Q: The target is a restriction endonuclease domain-containing protein from Aspergillaceae.

Target sequence: MQLRFLEPLNISSCQTKEFKEIEGELVRKIKAEHMGYLWFFGITEDTFYQLQDETSRSTRRLHCFYNFDEQKLRVRMPGRVHDSLAAQLFFLICDKLKSAGLLNTACVPNLSPLIRLGNIAAEPDGCWGPLNSEHFTVGIEVGNLESDNELSHDARHWIEHAESSFQICLIVKLSNNPDTITLSVWRPQNHPNSGSQLRRRHVSAIITDTATITRGRPDPVVRFESHISPILTPTEIRLPVAAFTGYQLPPGVHVNFGDSIVLTEEDLIEFGRLHWIPGNGYQ

Starting binder: MSEEFLRRARELKRAIEEALERNPGPYLIVHLRNGAIAVFNIESPAVRRNVDSFIRDLLEFYG

Backbone model:
């Protein structure tokens, strides 16, 4: 049995510091490619925007989760492994959308916009939404060493928030022993209308599908699971096009809302192969 | 395991509360598992109001 301990927090590391010292520590962690979370409790809105503005001048973006009412900020600086995995998935999905004639015609890609839902502002690892809409409807979150609880919290935020328009949150988790990449599709239970017509309330975020990519020789092995139809043996991940485009299309644009973009076994083998190439930051 | 988890939670909460009472200075810095760091603004009324919730968050993520 592997025990997870919170070691006693080292009270002797409790230090009274000025804001300039905290800003300096943040800058040093950015330069060192720190992979852990930084939490700030009791940080004002003005200080949050100041920190975000300071880090926006860096070539590396600061990924934030800020609660305006509690004045609680969670910060992560993504490393090379995280960034590469996020970029590969983002471009795979964009390539599928483009091949379907949807990219920049019915939906638009965004990297990591600051998205405000009620009292929370947060940045996903990538997202999409309907063309000419301010709403985002599909997002990705990548966890390198995060627990299932941390990733589930992010998925529930994007899907369950009463002001959210998200229809899909893709969670990517890296694991060891064995080396795996798990892609999970999170969806609202009760499938509310897409777009801005209805405010989403009383939905639960559930996992509908997973793909587990295991490192192997000569190639990765992919296994699919449907969580909503457990007797099925799926061979692909299907993402409904309506989740990306919504139902209110631009003039002259036609979409078959029964269609899906498809992440095939071959796509996910290549995704895993590219991740595990020597020199891609993987050890 | 649950009892050990709760014991560590009480220790963290007590440390924060003592810092809030003893030293109204700017920040308390706490090192956590997996390289996580938590910084509490000692002057903040939001910290004083929400300390239980903040401890719960940290323990949910790192417990």
């Amino acid at each position: 049995m592997q025990l997870r301990f919170l070691e006693p927090l080292n009270i002797s590391s409790c230090q009274t510091k000025e804001f300039k010292e905290i800003e300096g520590e943040l800058v040093r962690k950015i330069k060192a490619e720190h992979m852990g979370y930084l939490w700030f409790f009791g940080i004002t809105e003005d200080t949050f925007y100041q920190l975000q503005d300071e880090t926006s001048r860096s070539t590396r973006r600061l990924h934030c989760f800020y609660n305006f009412d509690e004045q609680k900020l969670r910060v992560r600086m993504p490393g090379r492994v995280h960034d590469s995995l996020a970029a590969q998935l983002f471009f795979l999905i964009c390539d599928k959308l483009k091949s379907a004639g949807l990219l920049n015609t019915a939906c638009v890609p965004n990297l990591s916009p600051l998205i405000r839902l009620g009292n929370i502002a947060a940045e996903p690892d990538g997202c999409w939404g309907p063309l000419n809409s301010e709403h985002f409807t599909v997002g990705i979150e990548v966890g390198n060493l995060e627990s299932d609880n941390e990733l589930s919290h992010d998925a529930r935020h994007w899907i369950e928030h009463a002001e959210s328009s998200f229809q899909i949150c893709l969670i990517v988790k890296l694991s060891n022993n064995p080396d795996t990449i798990t892609l999970s599709v999170w969806r609202p239970q009760n499938h509310p209308n897409s777009g801005s017509q209805l405010r989403r309330r009383h939905v639960s975020a559930i996992i509908t599908d997973t793909a587990t990519i295991t490192r192997g020789r000569p190639d990765p092995v992919v296994r699919f699971e449907s969580h909503i139809s457990p007797i099925l043996t799926p061979t692909e991940i299907r993402l409904p096009v309506a989740a990306f485009t919504g139902y209110q299309l631009p003039p002259g644009v036609h979409v078959n809302f029964g269609d899906s973009i498809v992440l095939t076994e071959e796509d996910l083998i290549e995704f895993g192969r590219l991740h595990w190439i020597p020199g891609n930051g993987y050890q | 395991m649950s009892e050990e988890f709760l014991r560590r939670a009480r220790e963290l909460k007590r440390a924060i509360e003592e810092a809030l009472e003893r030293n109204p200075g700017p920040y308390l810095i706490v090192h956590l598992r997996n390289g996580a760091i938590a910084v509490f603004n000692i002057e903040s009324p939001a910290v004083r109001r929400n300390v239980d919730s903040f401890i719960r968050d940290l323990l949910e993520f790192y417990g």

A: All structures and binding effects here are computed predictions, not measurements.

Q: If we mutate the binder's Ser53 to His and Phe54 to Leu, should we expect improvement?

A: No, expect a steep decline. In the second helix, Ser53 hydrogen-bonds to target Glu70, while Phe54 lies against target Phe41, Glu70 and Lys72. The variant cannot be placed reliably, so its contacts are unknown.

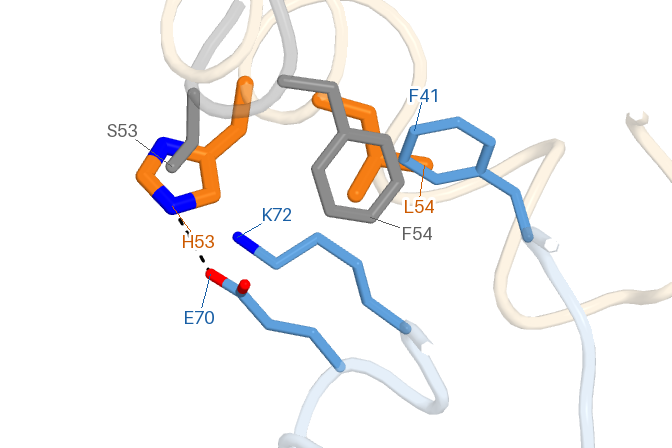
Ser53 to His and Phe54 to Leu near target Phe41, Glu70 and Lys72, with old side chains gray, new ones orange and target residues blue. Only one of the repeated predictions is pictured each time, with dashes for its possible hydrogen bonds; a bond that most other predictions lack is treated as absent in the text.

Q: How does Pro26 to Gln with Phe54 to Val rank against the current lead?

A: Far below it in predicted binding. Loop residue Pro26 rests on target Thr16 and Lys17, whereas Gln only grazes Lys17. Val54 keeps target Phe41 but loses Glu70 and Lys72, probably through shorter reach.

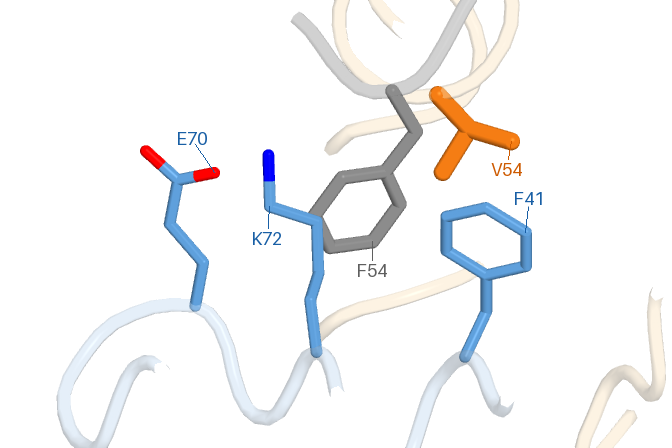
Phe54 to Val, with target Phe41, Glu70 and Lys72.

Q: Do Glu4 to Gly and Arg8 to Met strengthen binding?

A: No, predicted binding stays about the same, and neither is kept. In the first helix, position 4 has no lasting target contact either way. Met8 preserves Arg8's packing on target Leu6 and adds Leu3, without evident benefit.

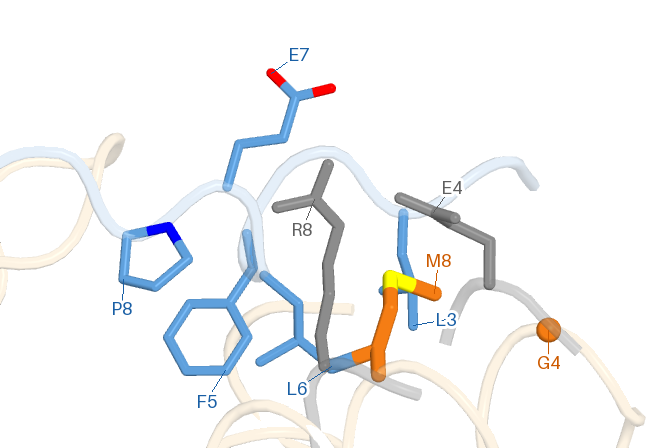
Arg8 to Met and Glu4 to Gly, with target Leu3, Leu6 and Glu7.

Q: Is the binder improved by Leu28 to Val and Gly35 to Met?

A: It appears not; predicted binding worsens sharply. Leu28, in the first strand, has no stable target contact, and Gly35, in the second, just brushes target Gly36 and Tyr37. Met might crowd that spot, but no dependable pose emerges to show it.

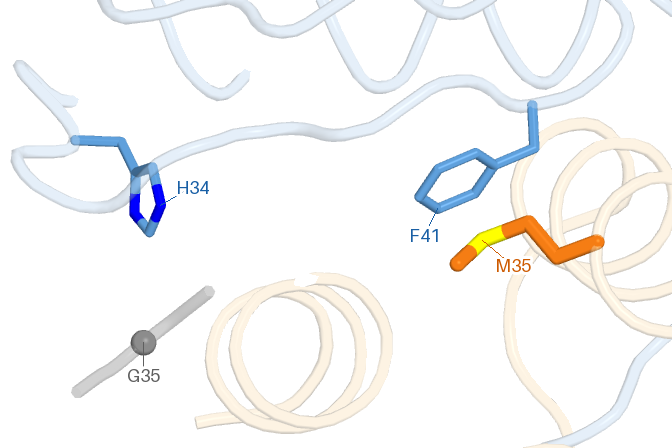
Gly35 to Met overlaid on the earlier pose, with target His34 and Phe41.

Q: Should we expect a gain from His31 to Thr and Asn50 to Gln?

A: Yes, improvement is expected, and this becomes the current lead. His31 hardly reaches target Leu9; Thr31 packs against it and forms backbone hydrogen bonds with target Leu9 and Asn10. Threonine favors strands, which may help this pairing. In the second helix, Gln50 leans on target Phe41, where Asn50 met Glu70. The binder also shifts, giving its Arg8 a salt bridge to target Glu7, so neither mutation earns sole credit.

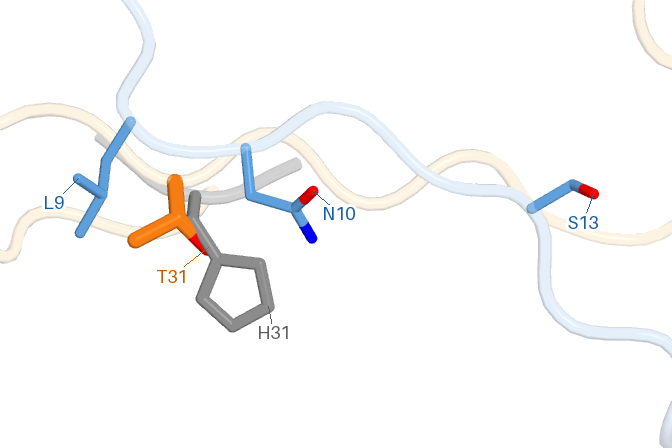
His31 to Thr, with target Leu9, Asn10 and Ser13.

Q: Where does Phe54 to Met with Glu60 to Ile rank?

A: Far below the current lead, by prediction. Phe54 now sits against target Trp39 and Phe41, and Glu60, further along the helix, against target His153. Flexible Met may replace a flat ring poorly, though the variant's placement is too uncertain to tell.

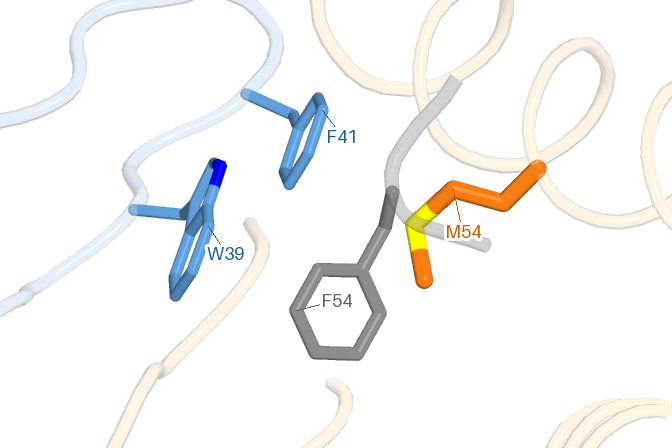
Phe54 to Met overlaid on the earlier pose, with target Trp39 and Phe41.

Q: Do Val30 to Ile and Phe54 to Lys tighten binding?

A: No, it is predicted to get much weaker, with no trustworthy pose. Val30, in the first strand, contacts target Ile11. Ile adds little bulk, whereas Lys54 would bring a charge to the target's aromatic patch, making it the likelier culprit.

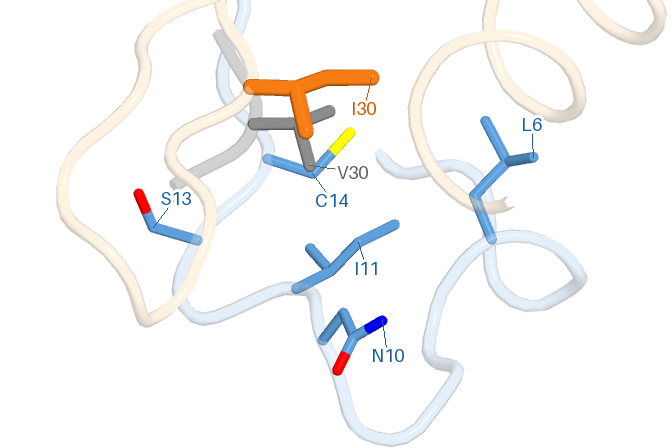
Val30 to Ile, with target Asn10, Ile11 and Ser13.

Q: Is the binder better with Ser53 to Val and Phe61 to His?

A: It appears not; modelled binding worsens. Val53 touches target Phe41 and Glu70 but lacks the hydroxyl for Ser53's hydrogen bonds to target Glu70 and Lys72. Near the helix's end, His61 retains Phe61's contacts with target Tyr37, Ser147 and Glu150 but loses Trp39, Arg74 and His153. The smaller, more polar ring probably fills this site less well.

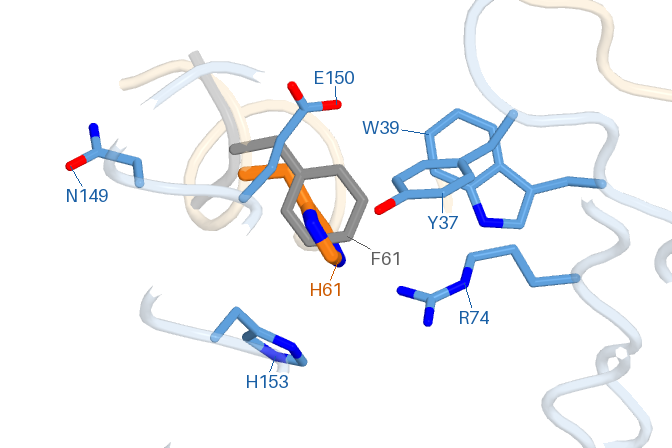
Phe61 to His, with target Tyr37, Trp39, Arg74, Glu150 and His153.

Q: Would Leu32 to Ser and Glu60 to Asp bring improvement?

A: No, expect a large decline. Leu32, in the first strand, packs against target Pro8, which Ser only skims. Asp60 loses target His153 and scarcely meets Asn149. The binder shifts and its Thr31 loses backbone pairing with target Leu9, suggesting that shorter side chains loosen the fit.

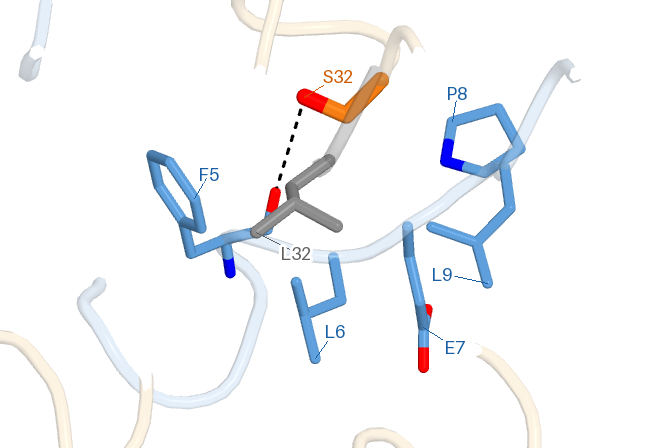
Leu32 to Ser, with target Phe5, Pro8 and Leu9.

Q: How should Glu4 to Ala with Phe54 to His be ranked?

A: Far below the current lead in the predictions. Ala4 gives up Glu4's contact with target Leu3, and His54 keeps target Phe41 but loses Trp39. The pose moves, breaking binder Ser53's hydrogen bond to target Glu70. A polar ring may be no substitute for Phe.

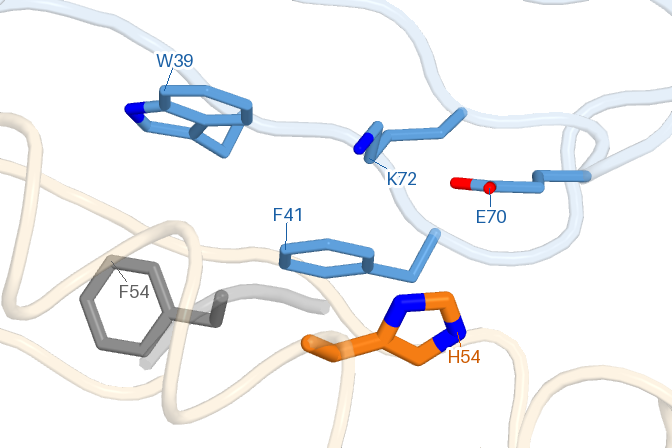
Phe54 to His, with target Trp39, Phe41, Glu70 and Lys72.

Q: Do Tyr27 to His and Val39 to Asn strengthen binding?

A: No, computed binding is much weaker. Both strand positions keep their backbone hydrogen bonds, but both lose target Ile22. His27 also leaves target Phe19, despite gaining contact with Thr16 and a hydrogen bond to Lys17's backbone. Strand pairing seems to need nonpolar packing alongside it.

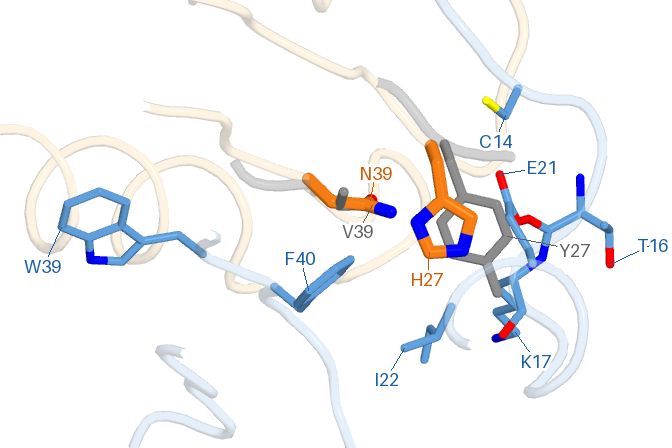
Tyr27 to His and Val39 to Asn, with target Cys14, Lys17, Ile22 and Phe40.

Q: Is the binder improved by Val30 to Thr and Arg33 to Ala?

A: Apparently not; predicted binding declines. Thr30 still meets target Ile11, though with a more polar surface. In the loop, Ala33 keeps the backbone bond to target Glu7 but loses Arg33's salt bridge to it and contact with target Arg4. Either mutation could be responsible.

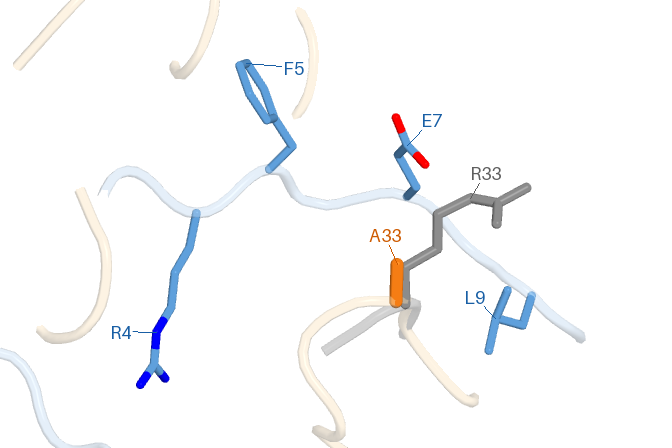
Arg33 to Ala, with target Arg4, Phe5 and Glu7.

Q: If we introduce Ser53 to Lys and Tyr62 to Met, should we expect a gain?

A: No, expect a large drop. Lys53 trades Ser53's hydrogen bonds for a salt bridge to target Glu70, while binder Arg56 loses its own, perhaps through competition. At the helix's end, Met62 keeps Tyr62's contact with target Phe5 but loses Glu150.

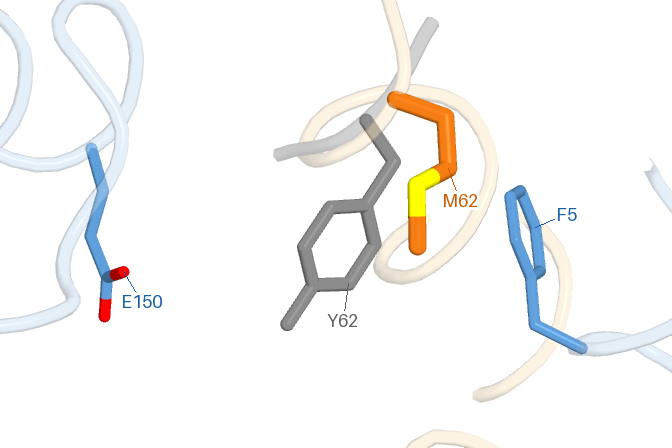
Tyr62 to Met, with target Phe5 and Glu150.

Q: Where does Arg8 to Glu with Ile42 to Lys rank?

A: Above the current lead in predicted binding, so it takes over. Glu8 gives up the salt bridge to target Glu7 but still packs on target Leu6 and now hydrogen-bonds to its backbone. Binder Pro24 and Asn34 gain backbone bonds to target Ser13 and Phe5, respectively. Loop position 42 makes no lasting target contact either way, so contacts cannot explain any contribution from Lys.

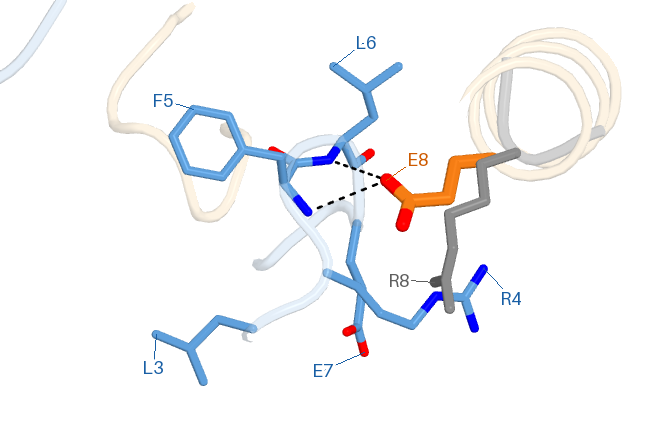
Arg8 to Glu, with target Arg4, Leu6 and Glu7.

Q: Do Leu32 to Ile and Phe40 to Tyr strengthen binding?

A: No, it is predicted to weaken. Leu32 now spans target Leu6 and Pro8, while Ile reaches only Leu6, perhaps because it branches nearer the backbone. In the second strand, Tyr40 meets target Phe41 just as Phe40 does.

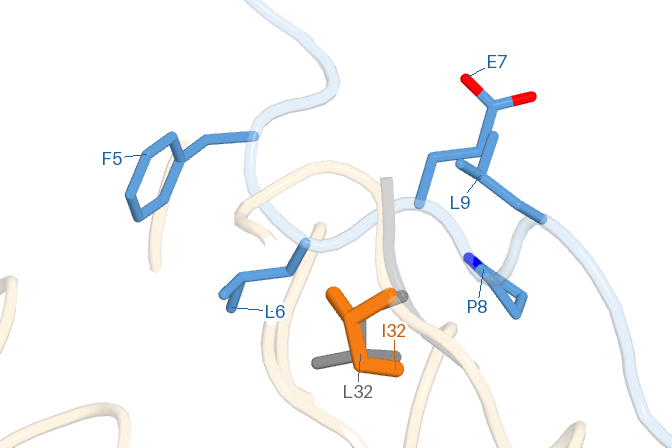
Leu32 to Ile, with target Leu6, Glu7 and Pro8.

Q: Which design is best overall?

A: The one combining Arg8 to Glu, His31 to Thr, Ile42 to Lys and Asn50 to Gln. It has a confidently modelled interface and is predicted to bind far better than the start.

Final binder: MSEEFLREARELKRAIEEALERNPGPYLIVTLRNGAIAVFNKESPAVRRQVDSFIRDLLEFYG

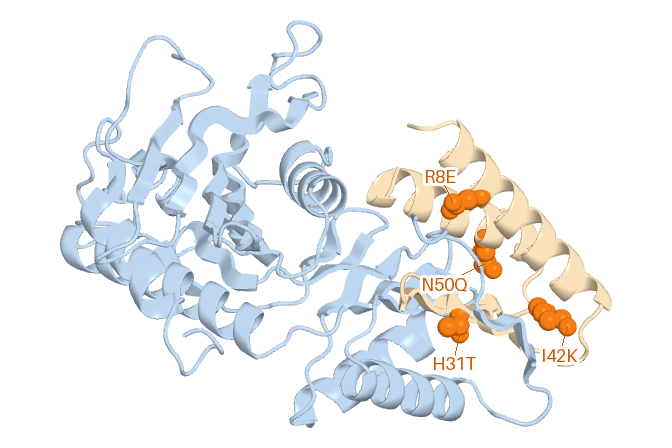
The final complex, with the target pale blue, the binder pale orange and side chains that differ from the start as orange spheres.

Q: What does this target want from a binder?

A: The predictions favor backbone pairing along two target stretches, Phe5 to Cys14 and Tyr37 to Phe41, supported by nonpolar packing. That means binder Tyr27 and Val39 against target Ile22, Val30 against target Ile11, Leu32 against target Leu6 and Pro8, and strand-friendly Thr31 beside target Leu9.

On the binder's second helix, they favor Phe54 and Phe61 around target Trp39, Gln50 against target Phe41, and small, polar Ser53 between target Glu70 and Lys72. Across from the target's first residues, binder Arg33 supplies a salt bridge and Glu8 a hydrogen bond.

They disfavor replacing Phe54, enlarging Ser53, reshaping Leu32 or making the packing positions polar. Because every mutation comes paired with another, each single-position preference remains an inference.